# Minibinder variants against a bacterial restriction endonuclease

The binder covers a mostly helical surface of a bacterial restriction endonuclease, along with the neighbouring strands and loops. This surface mixes nonpolar, polar and charged side chains, and the 75-residue minibinder lays two helices across it. Every structure and binding outcome here comes from computation rather than experiment.

Target sequence: MAYSDFSAKEIVARFGIRYGSENLFPDVVPVAPSAWLRESLDKGMGMGFSSEKSRSERLVSPILMELSSLNTNQFSIYSGMNLDVDGSQGLNGECDFIFSFSRIQDFVTAPIFCITEAKKQDVEQGTIQCSAQLIAARKFNDLEGNHPVTLYGCSTTGIEWRFLKYENNDVTLDNKRYLVNELDTLLGVLQQIVEVSRQQIHFN

Starting binder: SAEVARLQAEINELWAQILEAFGRLMALFDRLENDPSLSDAERAEIWAEIARLFGRLDVLFDQRHERREQKAAAQ

Predicted structure:
Amino acid sequence: MAYSDFSAKEIVARFGIRYGSENLFPDVVPVAPSAWLRESLDKGMGMGFSSEKSRSERLVSPILMELSSLNTNQFSIYSGMNLDVDGSQGLNGECDFIFSFSRIQDFVTAPIFCITEAKKQDVEQGTIQCSAQLIAARKFNDLEGNHPVTLYGCSTTGIEWRFLKYENNDVTLDNKRYLVNELDTLLGVLQQIVEVSRQQIHFN
Amino acid sequence: SAEVARLQAEINELWAQILEAFGRLMALFDRLENDPSLSDAERAEIWAEIARLFGRLDVLFDQRHERREQKAAAQ
């Protein structure tokens, strides 16, 4: 069993998770997209019908690189790497994008503060998979002793983005979904996640 | 397995090349926007390089996706 194999019932039963829903980012401040990001997304969208491979990566990666640039590359984004924390619990497998305040790029190192899963179609199944990944990320961070209390996640097709947060035993799903054509708002949400997460490290 | 480890190393190397290509793209757009000394000829050369880098990213994304699918099949 791996991250992609969980149902919501299994997450609840195995890990004692309570699922909730709320508007996670009601006061988001929009962030203007750069010219390079607009051009990158125009090319990625133009390829959507002619190539099904890595379409989400062509849309998702440029947005995440914009986020990294906005924060002067002060965190690492790992891609396509396994996060194998507890195979007996199914907390193992590949994560599409792992965000960590570590500057070490060669392997995943704590503290992880966000995980993004890129999905071809089913954003909702992606939130369940991401729940398992966040549980694993907290266990991984606990070995290091200095980590954000609240972890964030995202499931996205590149076009539709849905967020979640994990804190204590609660996974809270955002009741709002963001579309890539609302790019300034989407960047604002991602930037807020970085800022809130950084404050947790600085205060702890 | 040795095959999974080799594929993971290739995935990581391709990601490093993608990051480098994004960094170069960002720098070129910054020059277009913020360097008033650029001639028309220099601007045309920058746009040609931007086009080349997008083509390179397309190839890198496909190669990396292929390796990730191979890793999933081997696990």

Each variant is built on and compared with the baseline, the best design up to that point.

## M26L

Binder Met26, in helix 1, rests against target Trp36, Met65 and Ser69. The computed verdict on M26L is strongly detrimental, so Met26 stays. No reliable bound arrangement emerges. Leucine is also nonpolar, but its shorter, branched shape probably fits this spot poorly.

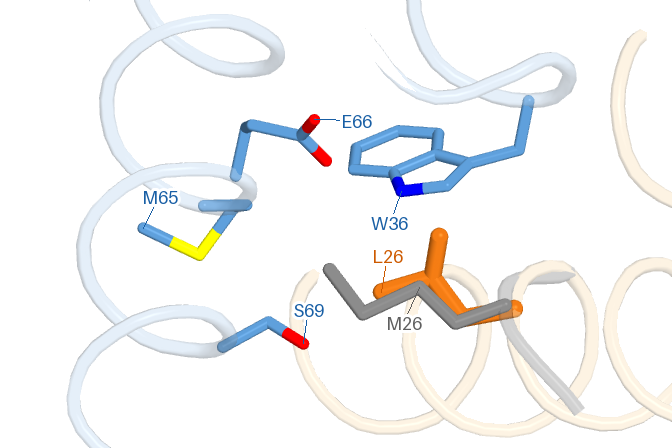
M26L laid onto the baseline pose, with the old side chain gray, the new one orange, and target Trp36, Met65 and Ser69 blue. Each close-up shows one of several predicted models, with close polar atoms joined by dashes; only those that persist from model to model count as bonds in the text.

## R68K

Binder Arg68, in helix 2, forms salt bridges with target Glu57, Glu94 and Asp96 and touches Gly80. As modelled, R68K is a large loss for binding and is dropped. The binder's placement becomes uncertain. Lysine keeps the charge but likely cannot span the acidic cluster as arginine's broad guanidinium group does.

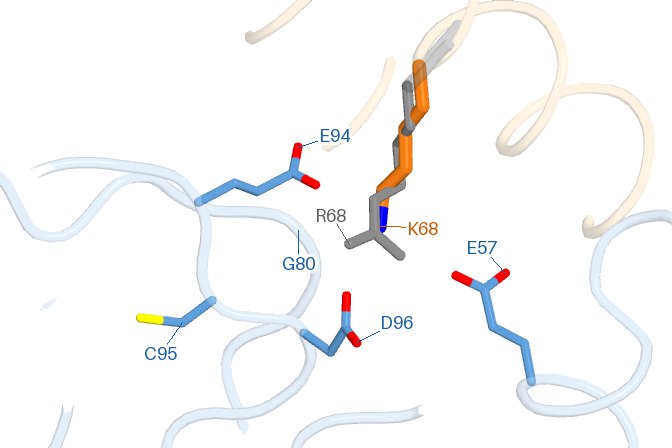
R68K laid onto the baseline pose, near target Glu57, Glu94 and Asp96.

## A51E

Binder Ala51, in helix 2, has no consistent contact with the target. Checked in silico, A51E looks like an upgrade, and it joins the baseline. Glu51 forms a salt bridge with target Lys43, which apparently outweighs repulsion from target Glu39 nearby. Binder Asp58 also gains contact with target Phe49.

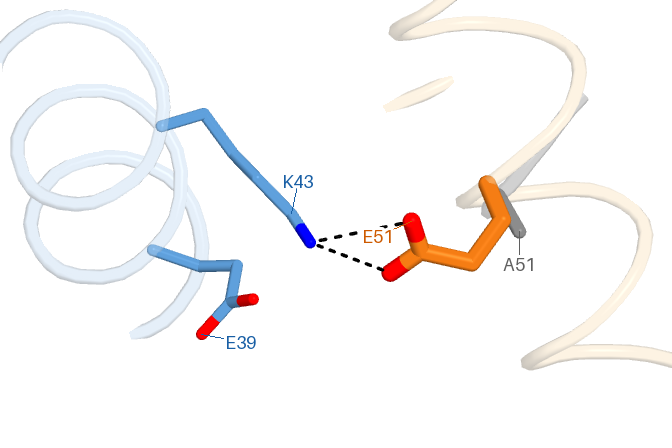
A51E beside target Glu39 and Lys43.

## F22Q and M26Y

In helix 1, binder Phe22 lies against target Trp36, Ser61, Pro62 and Met65, while binder Met26 meets target Trp36, Met65 and Ser69. Carrying F22Q and M26Y, the binder is predicted to be much weaker than the baseline, which stands. The complex cannot be modelled with confidence. Glutamine's polarity, tyrosine's bulk or both may disrupt this largely nonpolar patch.

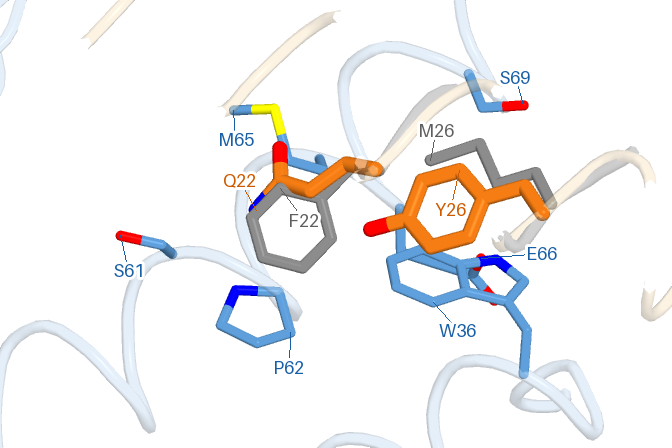
F22Q and M26Y laid onto the baseline pose, near target Trp36, Pro62 and Met65.

## W15H and R68N

Binder Trp15, in helix 1, contacts target Ser61, Met65, Ser79 and Phe97 and hydrogen-bonds to the Ile77 backbone. Binder Arg68 pairs with the target's acidic cluster. W15H with R68N is computed to be highly detrimental, and neither is kept. No dependable pose results. Reduced aromatic surface and the missing positive charge could each contribute.

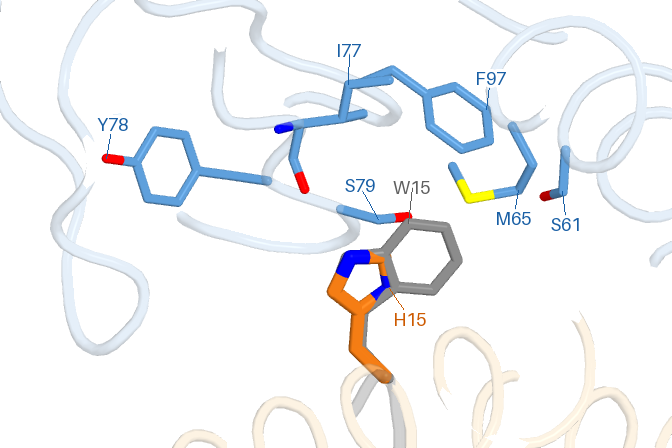
W15H laid onto the baseline pose, near target Ile77, Ser79 and Phe97.

## R68H

Histidine replaces binder Arg68, the partner of target Glu57, Glu94 and Asp96. By prediction, R68H is a major loss for binding, so arginine remains. The variant has no well-defined placement. Histidine is shorter and mostly uncharged at neutral pH, which probably makes it a poor partner for these carboxylates.

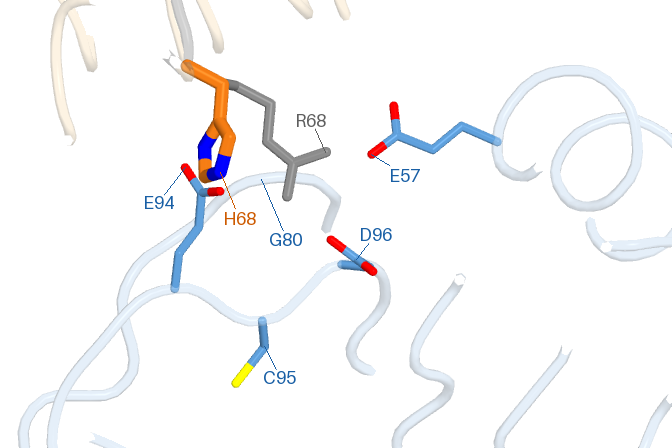
R68H laid onto the baseline pose, near target Glu57, Glu94 and Asp96.

## F22M and F29Y

Binder Phe22 covers target Trp36, Ser61, Pro62 and Met65; farther along helix 1, binder Phe29 meets target Ala35, Trp36 and Glu39. In silico, F22M with F29Y looks like an upgrade, and both carry forward.

Each new side chain keeps its predecessor's partners. Binder Asp62 gains a hydrogen bond to target Ser50, while binder Trp15 and Leu19 lose contact with target Met65. A subtle repacking may be responsible, but this variant cannot separate the two changes.

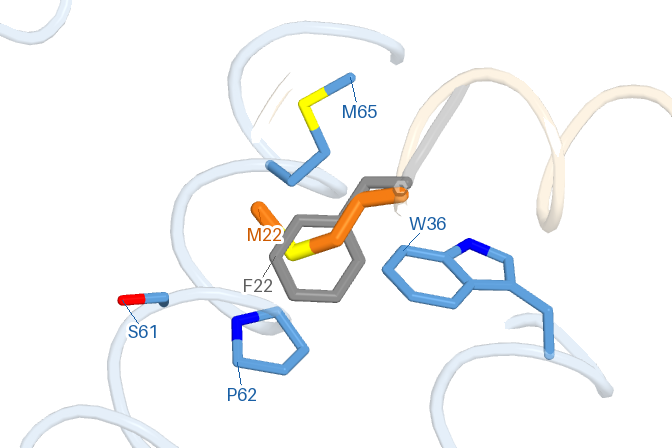
F22M among target Trp36, Ser61, Pro62 and Met65.

## L25Q

Binder Leu25, in helix 1, only grazes target Trp36. With L25Q, the binder is expected to be stronger, and it becomes the baseline. Gln25 both lies against Trp36 and hydrogen-bonds to it, although the bond from binder Asp62 to target Ser50 disappears. The amide plausibly helps by giving the indole NH a partner, which leucine cannot do.

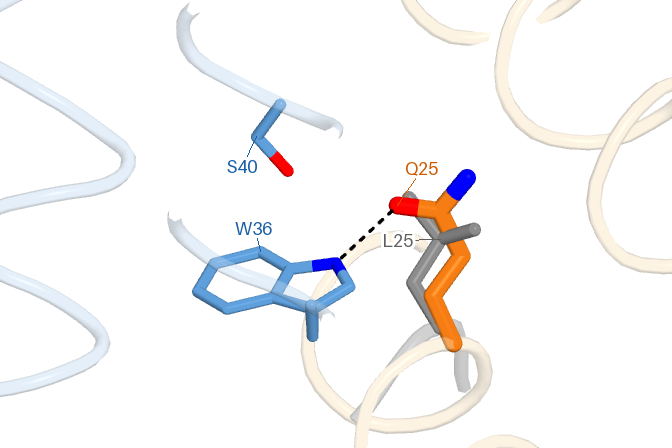
L25Q beside target Trp36 and Ser40.

## Q25F and D58Q

Binder Gln25 hydrogen-bonds to target Trp36, and binder Asp58, in helix 2, forms a salt bridge with target Arg58. The modelled verdict on Q25F with D58Q is severely detrimental, and both are discarded.

Phe25 touches target Trp36 and Ser40, Gln58 touches target Met47, and binder Phe54 loses contact with target Glu39. The new packing seems not to repay the lost polar interactions, though each change's share is unknown.

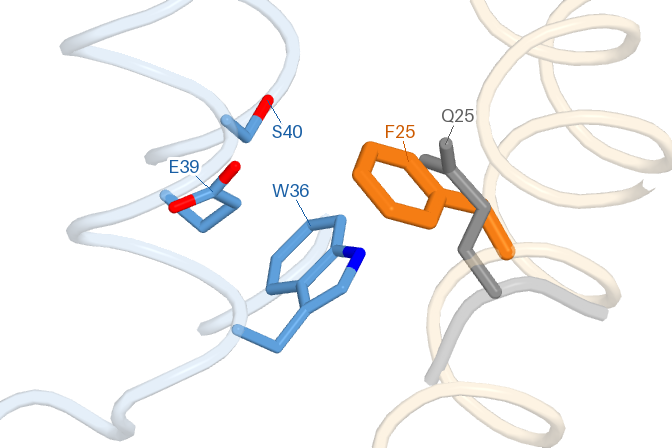
Q25F beside target Trp36, Glu39 and Ser40.

## D62S

Binder Asp62, in helix 2, now makes only glancing contact with target Ser54. The prediction makes D62S a large loss for binding, so Asp62 stays. Ser62 brushes target Lys53 and Glu57, and binder Gln8 gains contact with target Met81. These contacts do not explain the drop; negative charge near target Lys53 and Arg58 may matter.

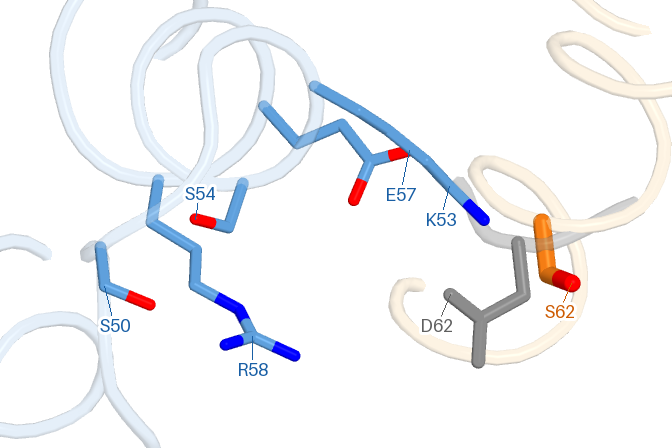
D62S near target Lys53, Ser54, Glu57 and Arg58.

## F61Y

Binder Phe61, in helix 2, sits against target Arg58 and Ser61. Checked computationally, F61Y looks like a wash and is not adopted. Tyr61 keeps both partners, and binder Asp58 adds a backbone hydrogen bond with target Arg58. The ring presumably does the work, with or without a hydroxyl.

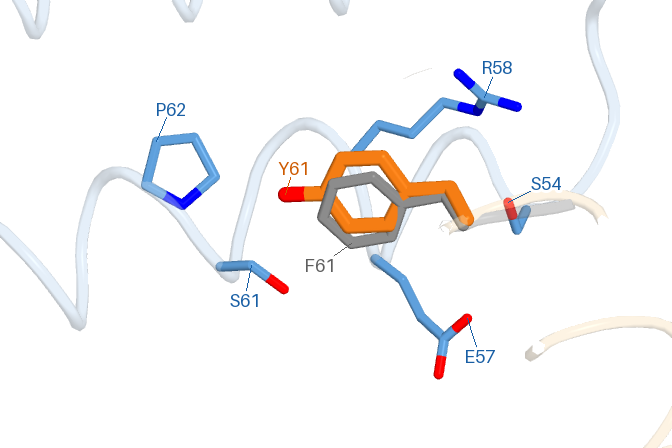
F61Y beside target Arg58 and Ser61.

## M22E

Binder Met22 nestles among target Trp36, Ser61, Pro62 and Met65. Carrying M22E, the design is predicted to bind far more weakly, and the baseline holds. No convincing complex is obtained, probably because burying a carboxylate in mostly nonpolar surroundings is costly.

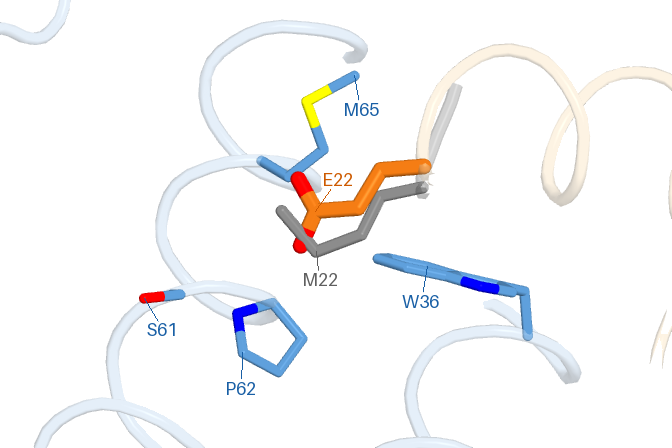
M22E laid onto the baseline pose, near target Trp36, Pro62 and Met65.

## W15I

Binder Trp15 touches target Ser61, Ser79 and Phe97 and hydrogen-bonds to the Ile77 backbone. The computed verdict on W15I is very detrimental, so tryptophan is retained. Ile15 reaches only target Ser79, and binder Lys71 loses its salt bridge with target Glu94. The likely cause is that isoleucine lacks both the broad ring and its NH donor.

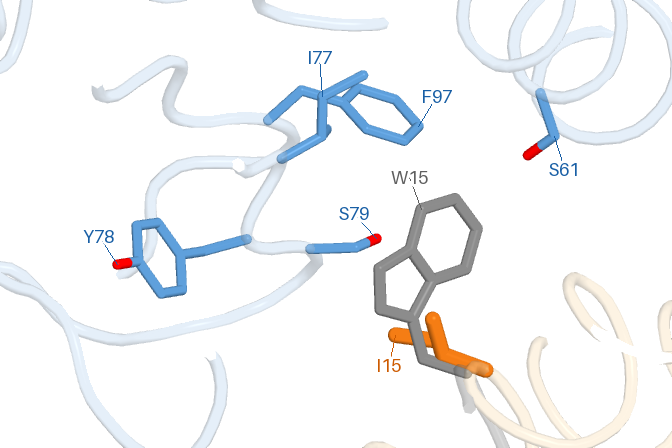
W15I near target Ile77, Ser79 and Phe97.

## N12E

Binder Asn12, in helix 1, leans on target Met81. As modelled, N12E is a loss for binding and is left out. Glu12 still touches Met81, so the contacts offer no explanation. Repulsion from target Asp106 is one possibility.

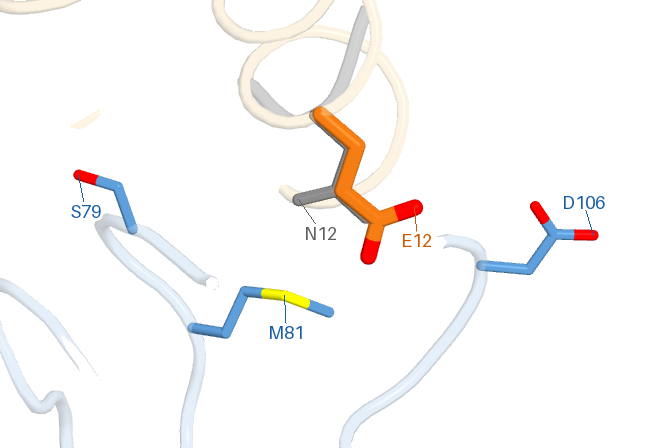
N12E near target Ser79, Met81 and Asp106.

## M22F

This change returns binder Met22, which contacts target Trp36, Ser61, Pro62 and Met65, to phenylalanine. In silico, M22F looks about even, so Met22 stays. Phe22 has the same partners, and binder Asp58 gains a backbone hydrogen bond with target Arg58. Either nonpolar side chain seems to fit. This hints that F29Y drove the earlier paired gain, although position 25 has changed since.

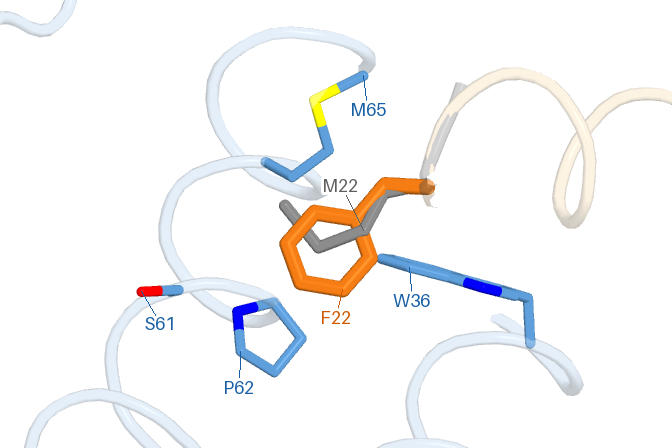
M22F among target Trp36, Ser61, Pro62 and Met65.

## Y29E and D58E

Binder Tyr29 lies over target Ala35, Trp36 and Glu39, while binder Asp58 pairs with target Arg58. With Y29E and D58E, predicted binding is much weaker, and neither is kept. The variant cannot be placed reliably. Glu29 may sacrifice ring packing and repel target Glu39, while the longer Glu58 may misalign the salt bridge; their effects are not separated.

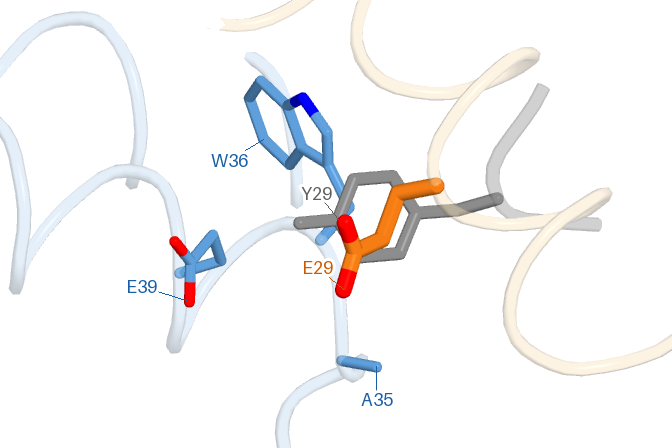
Y29E beside target Ala35, Trp36 and Glu39.

## The resulting design

The best design carries F22M, L25Q, F29Y and A51E. Its interface is modelled with confidence, and its predicted binding is far better than that of the start.

Final binder: SAEVARLQAEINELWAQILEAMGRQMALYDRLENDPSLSDAERAEIWAEIERLFGRLDVLFDQRHERREQKAAAQ

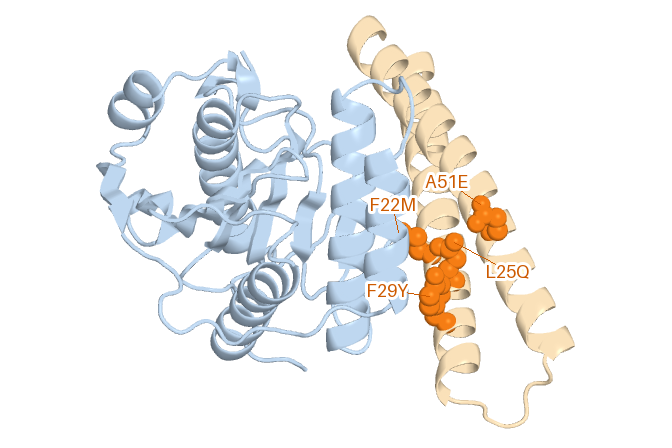
The whole final complex, with the target pale blue, the binder pale orange and the side chains that differ from the start as orange spheres.

## What this target wants from a binder

On binder helix 1, the predictions favor tryptophan at 15 to reach target Phe97 and the Ile77 backbone. Around target Trp36, they favor methionine or phenylalanine at binder position 22, hydrogen-bonding glutamine at 25, methionine at 26 and an aromatic ring, probably tyrosine, at 29.

On helix 2, they favor complementary charges: binder Glu51 for target Lys43, binder Asp58 for target Arg58 (varied only alongside other changes), and binder Arg68 for target Glu57, Glu94 and Asp96. Binder position 62 prefers aspartate to serine, while 61 accepts phenylalanine or tyrosine.

The predictions argue against glutamate at binder positions 12 and 22 and against smaller side chains at 15. Even conservative changes such as M26L and R68K are strongly disfavored, which suggests that shape and reach matter along with charge and hydrophobicity.